Client: The target is a Rieske (2Fe-2S) protein from Actinomycetota, and the site is a patch made mostly of loops.

Target sequence: MSTDNMVDVARAGDLAPNSALKVEVEGHDIALVRCDDGVFAIGNRCSHADVDLSEGEVDGCALECWLHGSQFDLRTGQPLSLPALEPVPTYRVEIVGGGDDARILIDPTPQPTAAHE

Starting minibinder, 94 residues: SLRALFDYALRELDKYIAMLEKFLKKHGGDPKKRRAGEFALRLAVAMKNQTKKWKKLARKPGGLSPERRRLVAEFLIEFLEEMRRAVEEIVNNN

Predicted structure:
Amino acid sequence: MSTDNMVDVARAGDLAPNSALKVEVEGHDIALVRCDDGVFAIGNRCSHADVDLSEGEVDGCALECWLHGSQFDLRTGQPLSLPALEPVPTYRVEIVGGGDDARILIDPTPQPTAAHE
Amino acid sequence: SLRALFDYALRELDKYIAMLEKFLKKHGGDPKKRRAGEFALRLAVAMKNQTKKWKKLARKPGGLSPERRRLVAEFLIEFLEEMRRAVEEIVNNN
Repeated sequence: MSTDNMVDVARAGDLAPNSALKVEVEGHDIALVRCDDGVFAIGNRCSHADVDLSEGEVDGCALECWLHGSQFDLRTGQPLSLPALEPVPTYRVEIVGGGDDARILIDPTPQPTAAHE
Repeated sequence: SLRALFDYALRELDKYIAMLEKFLKKHGGDPKKRRAGEFALRLAVAMKNQTKKWKKLARKPGGLSPERRRLVAEFLIEFLEEMRRAVEEIVNNN
């Protein structure tokens, strides 16, 4: 809700379309990801294996672990394919300003696990 | 070698897939057995597909760094052992 806990982590222009960046925010290792639907932040550890999700491939608005191929939903952190079974955390993202010089802010407090509606 | 590991993994996964398909044909009417068998089968198929991707990538110059080759090998070895145990439990404990 508020930007009081938000941390400035990147310039929007440094996050290419359909790509991910590794950022560290207050001890949290986070994959910052752009897809067609916007900019999202998820935990950077693949829940099935201990590798960086930011090194994976963006496919639609999912991020695929390069090691075992599981995809994670960028909105919910839920695994969309095997072998991953457990979700990764998600983080609130705000974009301040416009164009390539806009700043990307992250709240390092993990969001609650999303429920199906 | 990594290529040898991939070839071994593909053979083992094909074996497990066949065993699980046979199990499901015989026991798929039991909801609990069906759920366990289908989960294991989907997992084996997913890993077979991923192993094919790794094998293709490993053939390209610079496709897998030495560090990534090590991580792939370690993951695949552990996965195969876990899969072996899971399949044996499913098939032998019908």

How do they meet?

Consultant: Every structure and binding effect here comes from computed models of the complex, with nothing measured. On binder helix 2, F39, L43 and A46 cover the target's L82, P83 and L85. Binder Q50 and W54 hydrogen-bond to the backbone of target L67, and K53 pairs with target E64. On helix 3, R68 pairs with target E55, while L71, V72 and F75 lie along target W66, L67 and H68.

Client: Taking the binder edits round by round, is binding lost with Q50D and L71Y?

Consultant: Yes, predicted binding declines sharply. Q50 bonds to the target backbone and L71 rests on target W66, but the variant has no reliable placement. Burying a charge at 50 may be costly, though the edits cannot be judged separately.

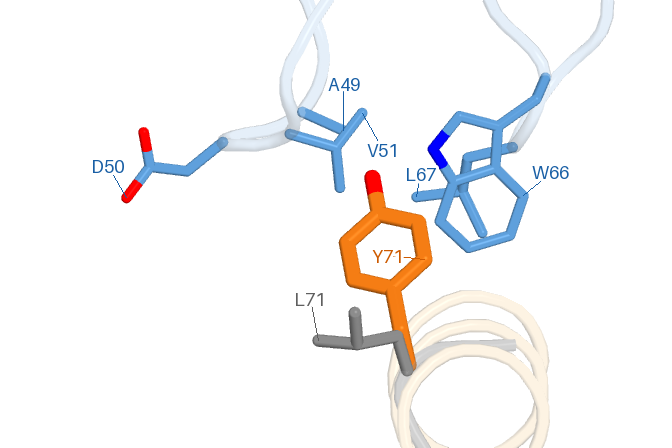
L71Y overlaid on the earlier pose near target V51 and W66, with the old side chain gray, the new one orange and target residues blue. These views use one predicted model apiece and draw its polar contacts as dashes; only those that persist from model to model count as bonds in the text.

Client: Is E67R harmful or helpful?

Consultant: Helpful, by prediction, and it becomes the running best. Binder E67, on helix 3, has no steady contact, whereas arginine forms a salt bridge with target E55 and a hydrogen bond to the backbone of target D50. A positive charge plausibly suits this acidic edge.

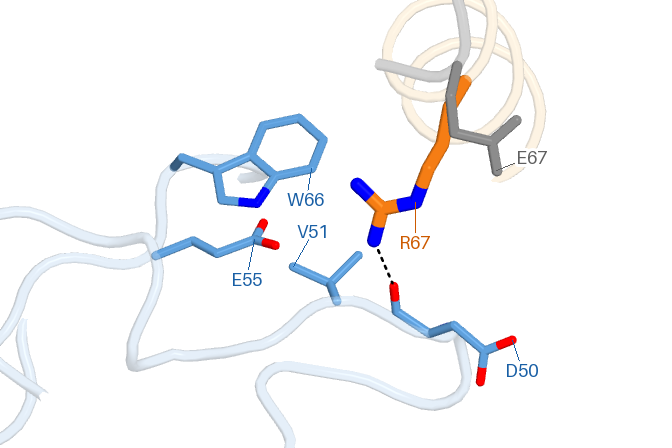
E67R beside target D50 and E55.

Client: Following V72Y, how does the binder compare with the running best?

Consultant: It is predicted to bind far worse. V72 sits against target L67, and with tyrosine the binder finds no convincing position. The ring is probably too large for that space.

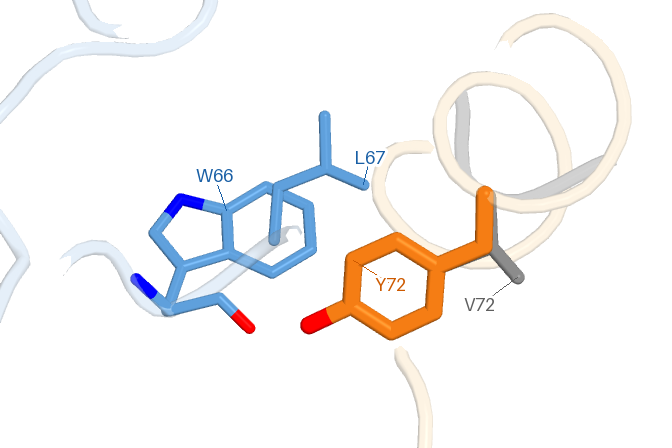
V72Y overlaid on the earlier pose, with target W66 and L67.

Client: Is binding diminished in the variant with V72A and F75R?

Consultant: Yes, diminished in the model. V72 touches target L67, and F75 covers target L67 and H68; the replacements leave the docking uncertain. Shrinking one and charging the other likely erodes the hydrophobic face of helix 3.

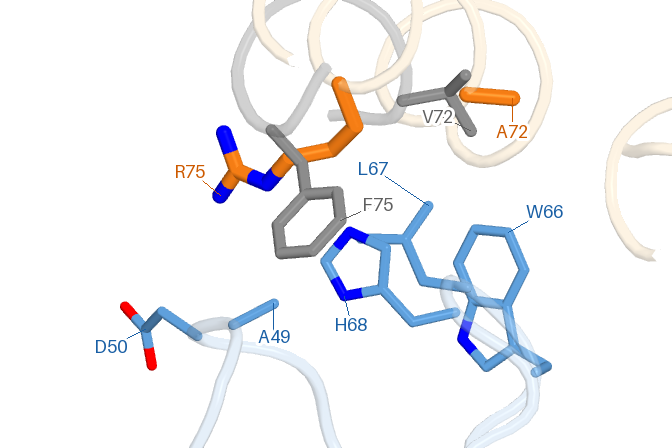
F75R and V72A near target W66, L67 and H68.

Client: Would F6I, Q50Y and W54L make the binder better?

Consultant: Probably, yes: the predicted gain is large, and all three join E67R in the running best. Where Q50 bonds to the backbone of target L67, Y50 bonds to that of target W66 and lies against target W66, H68 and G69. L54 gives up the tryptophan's contacts with target L67, and position 6, on helix 1, makes no steady contact either way. Binder K53 also gains a salt bridge with target E57, and V72 meets target W66. The tyrosine's broad contact is a likely contributor, but this round does not isolate it.

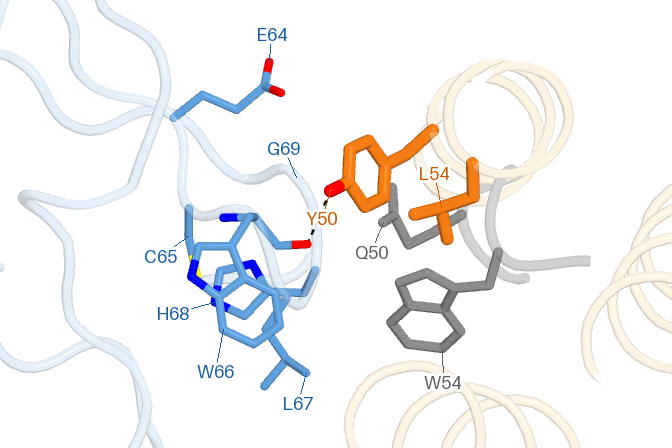
Q50Y and W54L with target W66, L67, H68 and G69.

Client: Is binding lost with F39L and M47L?

Consultant: Yes, modelled binding declines steeply. On helix 2, F39 spans target L82 and L85, while leucine only grazes L82. Position 47 loses its faint touch on target H68. Binder F79 picks up target P83, which apparently cannot replace the lost coverage.

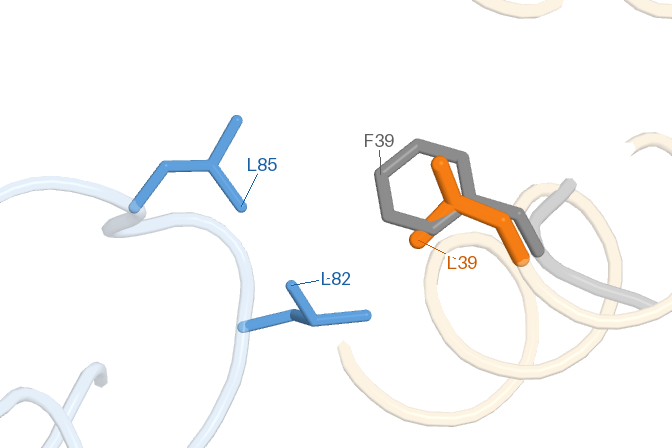
F39L beside target L82 and L85.

Client: Are R68K, L71G and F75P together harmful or helpful?

Consultant: Very harmful, the prediction suggests. R68 and L71 lean on target W66, and F75 on target L67 and H68, but the variant cannot be placed with confidence. Glycine and proline remove packing surface and may also destabilize helix 3.

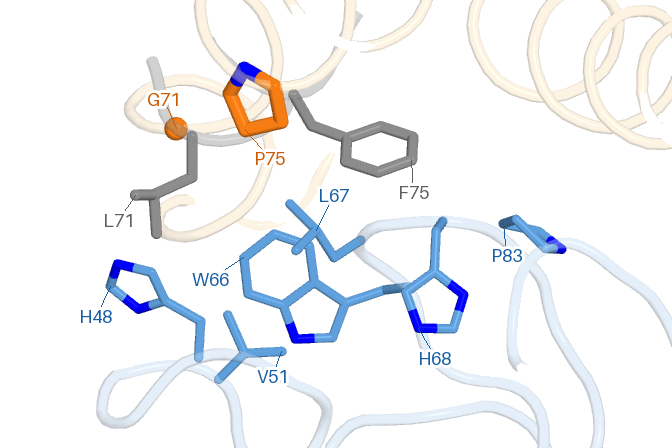
F75P and L71G overlaid on the earlier pose near target W66, L67 and H68.

Client: Following R42D, Y50Q and L71F, how does binding compare with the running best?

Consultant: It is expected to be worse. On helix 2, R42 lies along target L82, which aspartate hardly reaches. Q50 bonds to the backbone of target W66 and L67 but lacks the tyrosine's packing on W66. F71 keeps target W66 and adds target V51. Elsewhere, binder R67 loses its bond to target D50, while R68 gains a salt bridge with target E55. Such mixed changes point to no single cause.

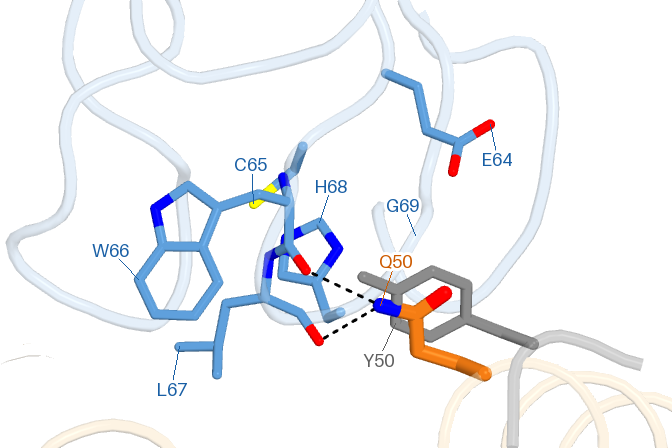
Y50Q with target W66, L67, H68 and G69.

Client: Is binding diminished with R68W, L71W and V72S?

Consultant: Yes, greatly diminished, as computed. The original residues all touch target W66, and without them no dependable complex emerges. The tryptophans may crowd that ring, while serine takes away hydrophobic surface.

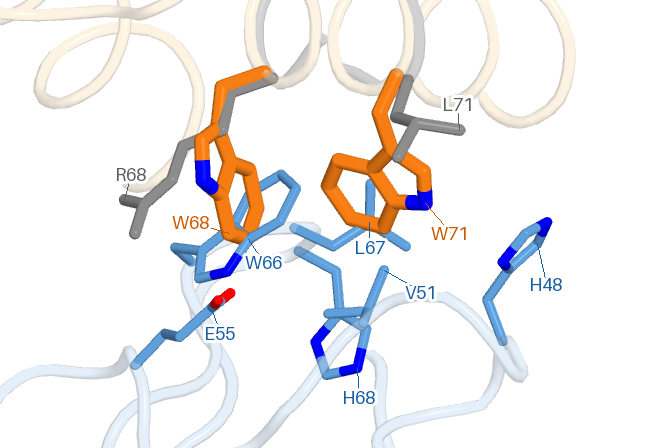
R68W and L71W overlaid on the earlier pose near target V51, E55 and W66.

Client: Would A46I, Y50V and R67H improve the binder?

Consultant: Probably not; it looks far worse in the model. I46 meets target L82 as alanine does, but V50 retains only target H68, and H67 drops the bond to target D50. Despite some new contacts elsewhere, binder K53 loses its salt bridges and F39 leaves target L85. The shorter side chains at 50 and 67 presumably cannot reach their hydrogen-bond partners.

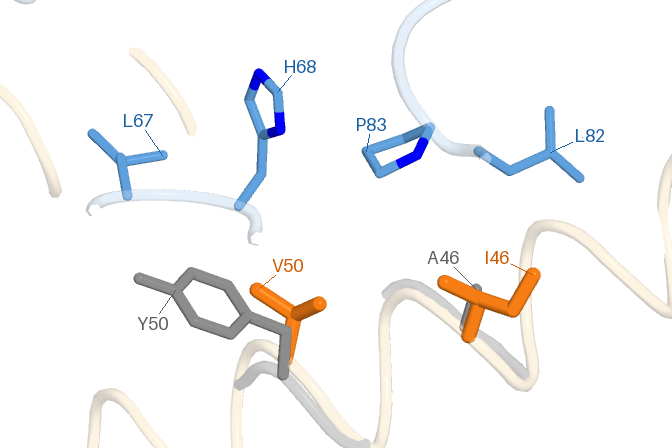
Y50V and A46I near target H68 and L82, with the old binder overlaid on the new pose.

Client: Is binding lost with R42I and A46Y?

Consultant: Yes, predicted binding falls a long way. R42 and A46 both rest on target L82, and the variant's position is unresolved. Tyrosine may not fit where alanine lets helix 2 approach closely, though R42I could contribute.

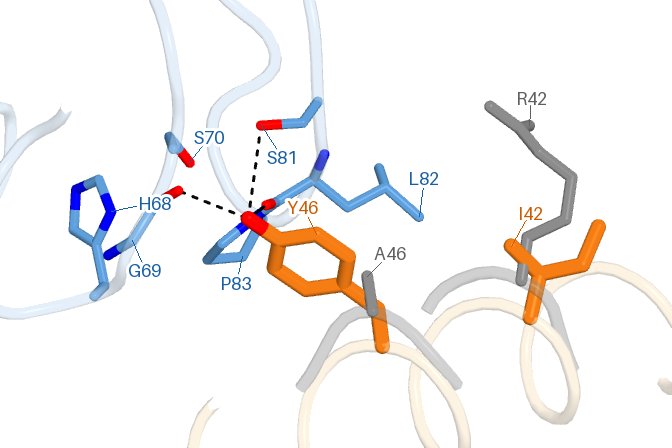
A46Y and R42I near target S81, L82 and P83.

Client: Are L71K and V72I harmful or helpful?

Consultant: Helpful, according to the model, and both enter the running best. Each position touches target W66 before and after, so the contacts do not explain the gain. Isoleucine may fill the space more snugly, or lysine may offer a carbon stem to the ring and a charge to the acidic surroundings.

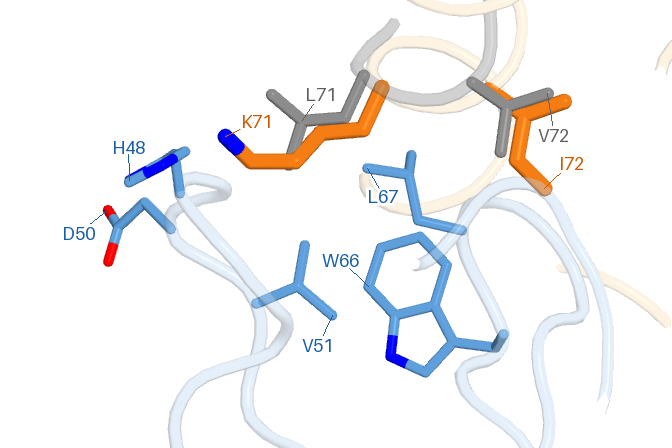
L71K and V72I near target D50, V51 and W66.

Client: Following K53N, how does the binder compare with the running best?

Consultant: Its predicted binding is far worse. K53 bridges to target E57 and E64, and with asparagine there is no trustworthy docking. Since this edit stands alone, it suggests that lysine's charge and reach matter greatly.

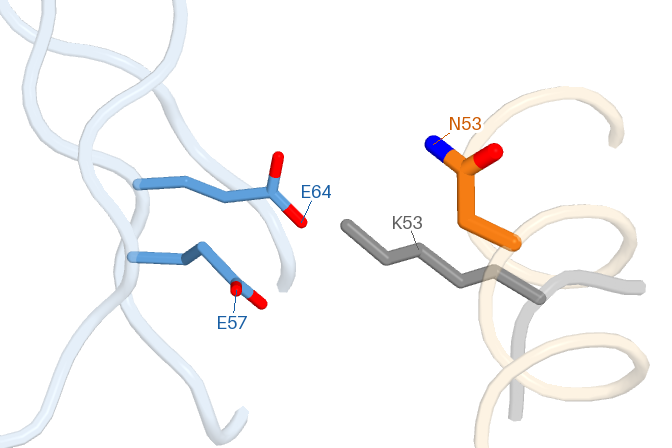
K53N beside target E57 and E64.

Client: Is binding diminished in the F75A variant?

Consultant: Yes, the model has it diminished. Alanine still touches target L67 and H68, but a methyl group presumably covers them less fully than a phenyl ring.

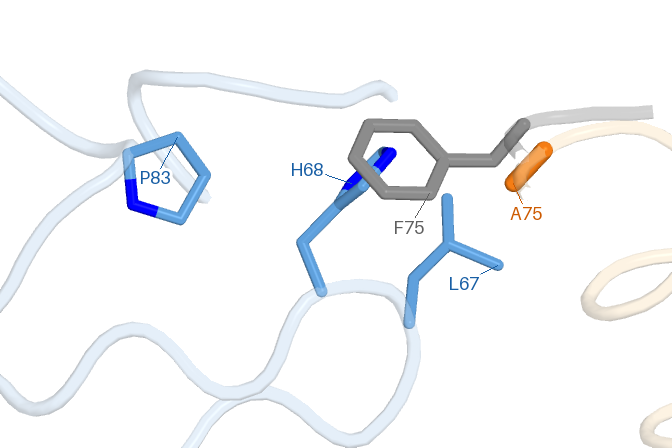
F75A with target L67, H68 and P83.

Client: Would A46I, Y50Q and K71R make the binder better?

Consultant: Probably not; the prediction is far worse. I46 stays on target L82, and Q50 makes backbone bonds but gives up packing on target W66. R71 also leaves that tryptophan, for target D50 and V51. Binder I72 gains target L67, but F39, L43 and K53 lose target L85, L82 and E57 respectively, hinting that helix 2 shifts.

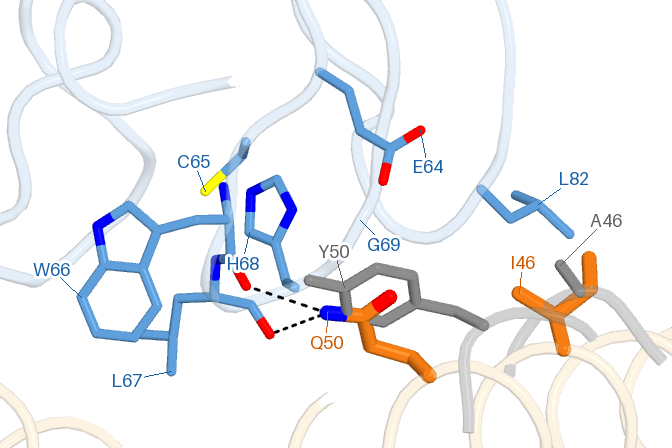
Y50Q and A46I with target W66, H68 and L82.

Client: Is binding lost with F75N?

Consultant: Yes, computed binding declines. Asparagine keeps the contact with target L67 but loses target H68. As with alanine, a smaller side chain seems a poor substitute for the ring.

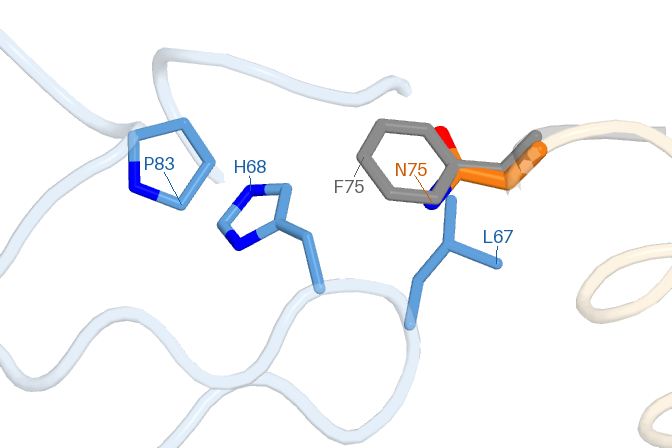
F75N beside target L67, H68 and P83.

Client: Is Y50E harmful or helpful?

Consultant: Very harmful, by prediction. Y50 bonds to the target's W66 backbone and packs along that loop, while the glutamate variant has no settled placement. A carboxylate lacks both the ring and the donor hydroxyl, and may be repelled by target E64.

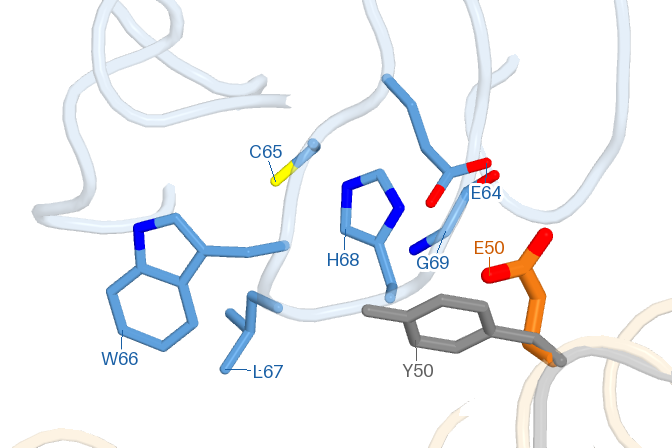
Y50E overlaid on the earlier pose near target E64, W66 and H68.

Client: Following R68I and I72Y, how does binding compare with the running best?

Consultant: It is modelled as far worse. R68 bonds to the backbone of target E55 and, with I72, flanks target W66; the variant's arrangement is uncertain. Isoleucine's side chain cannot make that bond, and tyrosine at 72 may again be too bulky.

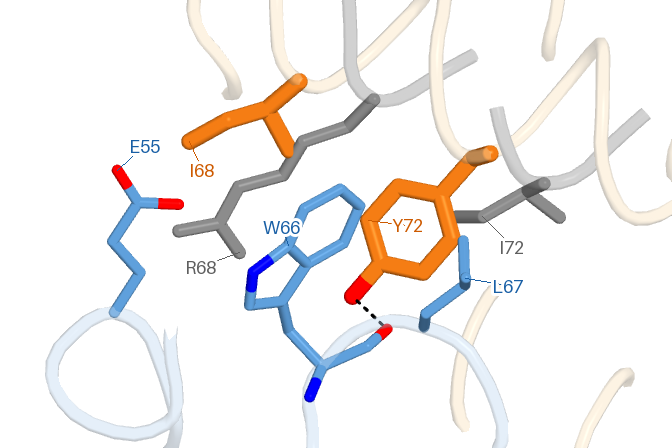
I72Y and R68I near target E55, W66 and L67.

Client: Is binding diminished in the K53Y variant?

Consultant: Yes, predicted binding is greatly diminished. Tyrosine cannot replace the salt bridges to target E57 and E64, and no reliable complex appears. Small and large neutral residues both fare badly here, which points to charge.

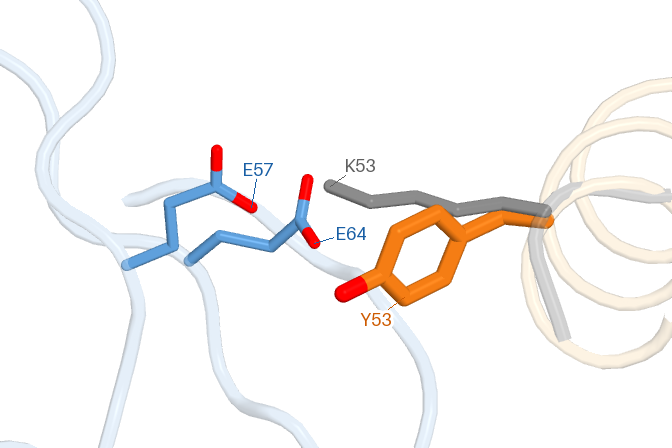
K53Y overlaid on the earlier pose, with target E57 and E64.

Client: Which design is best overall?

Consultant: The one carrying F6I, Q50Y, W54L, E67R, L71K and V72I. It is predicted to bind far better than the start, with a confidently modelled interface.

Its sequence: SLRALIDYALRELDKYIAMLEKFLKKHGGDPKKRRAGEFALRLAVAMKNYTKKLKKLARKPGGLSPRRRRKIAEFLIEFLEEMRRAVEEIVNNN

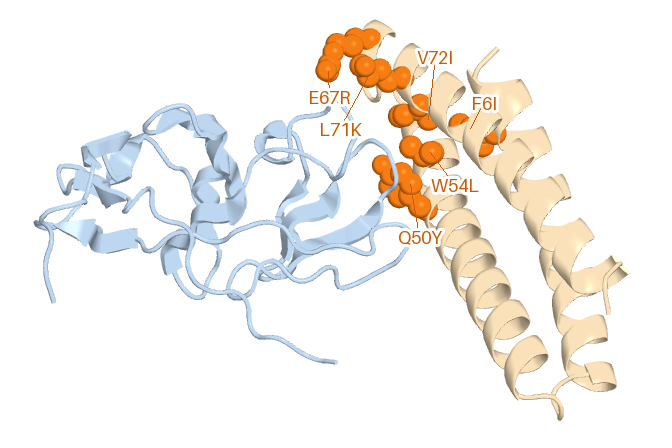
The whole final complex, with the target pale blue, the binder pale orange and side chains that differ from the start as orange spheres.

Client: What does this target want from a binder?

Consultant: The predictions favor a cover over the target's W66 to G69 stretch, with positive charges around it. In the centre, that means tyrosine at binder position 50 for packing and a backbone hydrogen bond, phenylalanine at 75 over target L67 and H68, and K71 with a mid-sized aliphatic residue at 72 against target W66. Binder F39, R42, L43 and a small A46 cover the patch around target L82. At the edges, the models prefer K53 facing target E57 and E64, and R67 and R68 facing target E55.

They disfavor acidic residues at 50, neutral ones at 53, tyrosine at 72 and small replacements at 75. Bulk at 46, a smaller residue at 39 and helix breakers in helix 3 also look risky, though that evidence comes only from combined edits.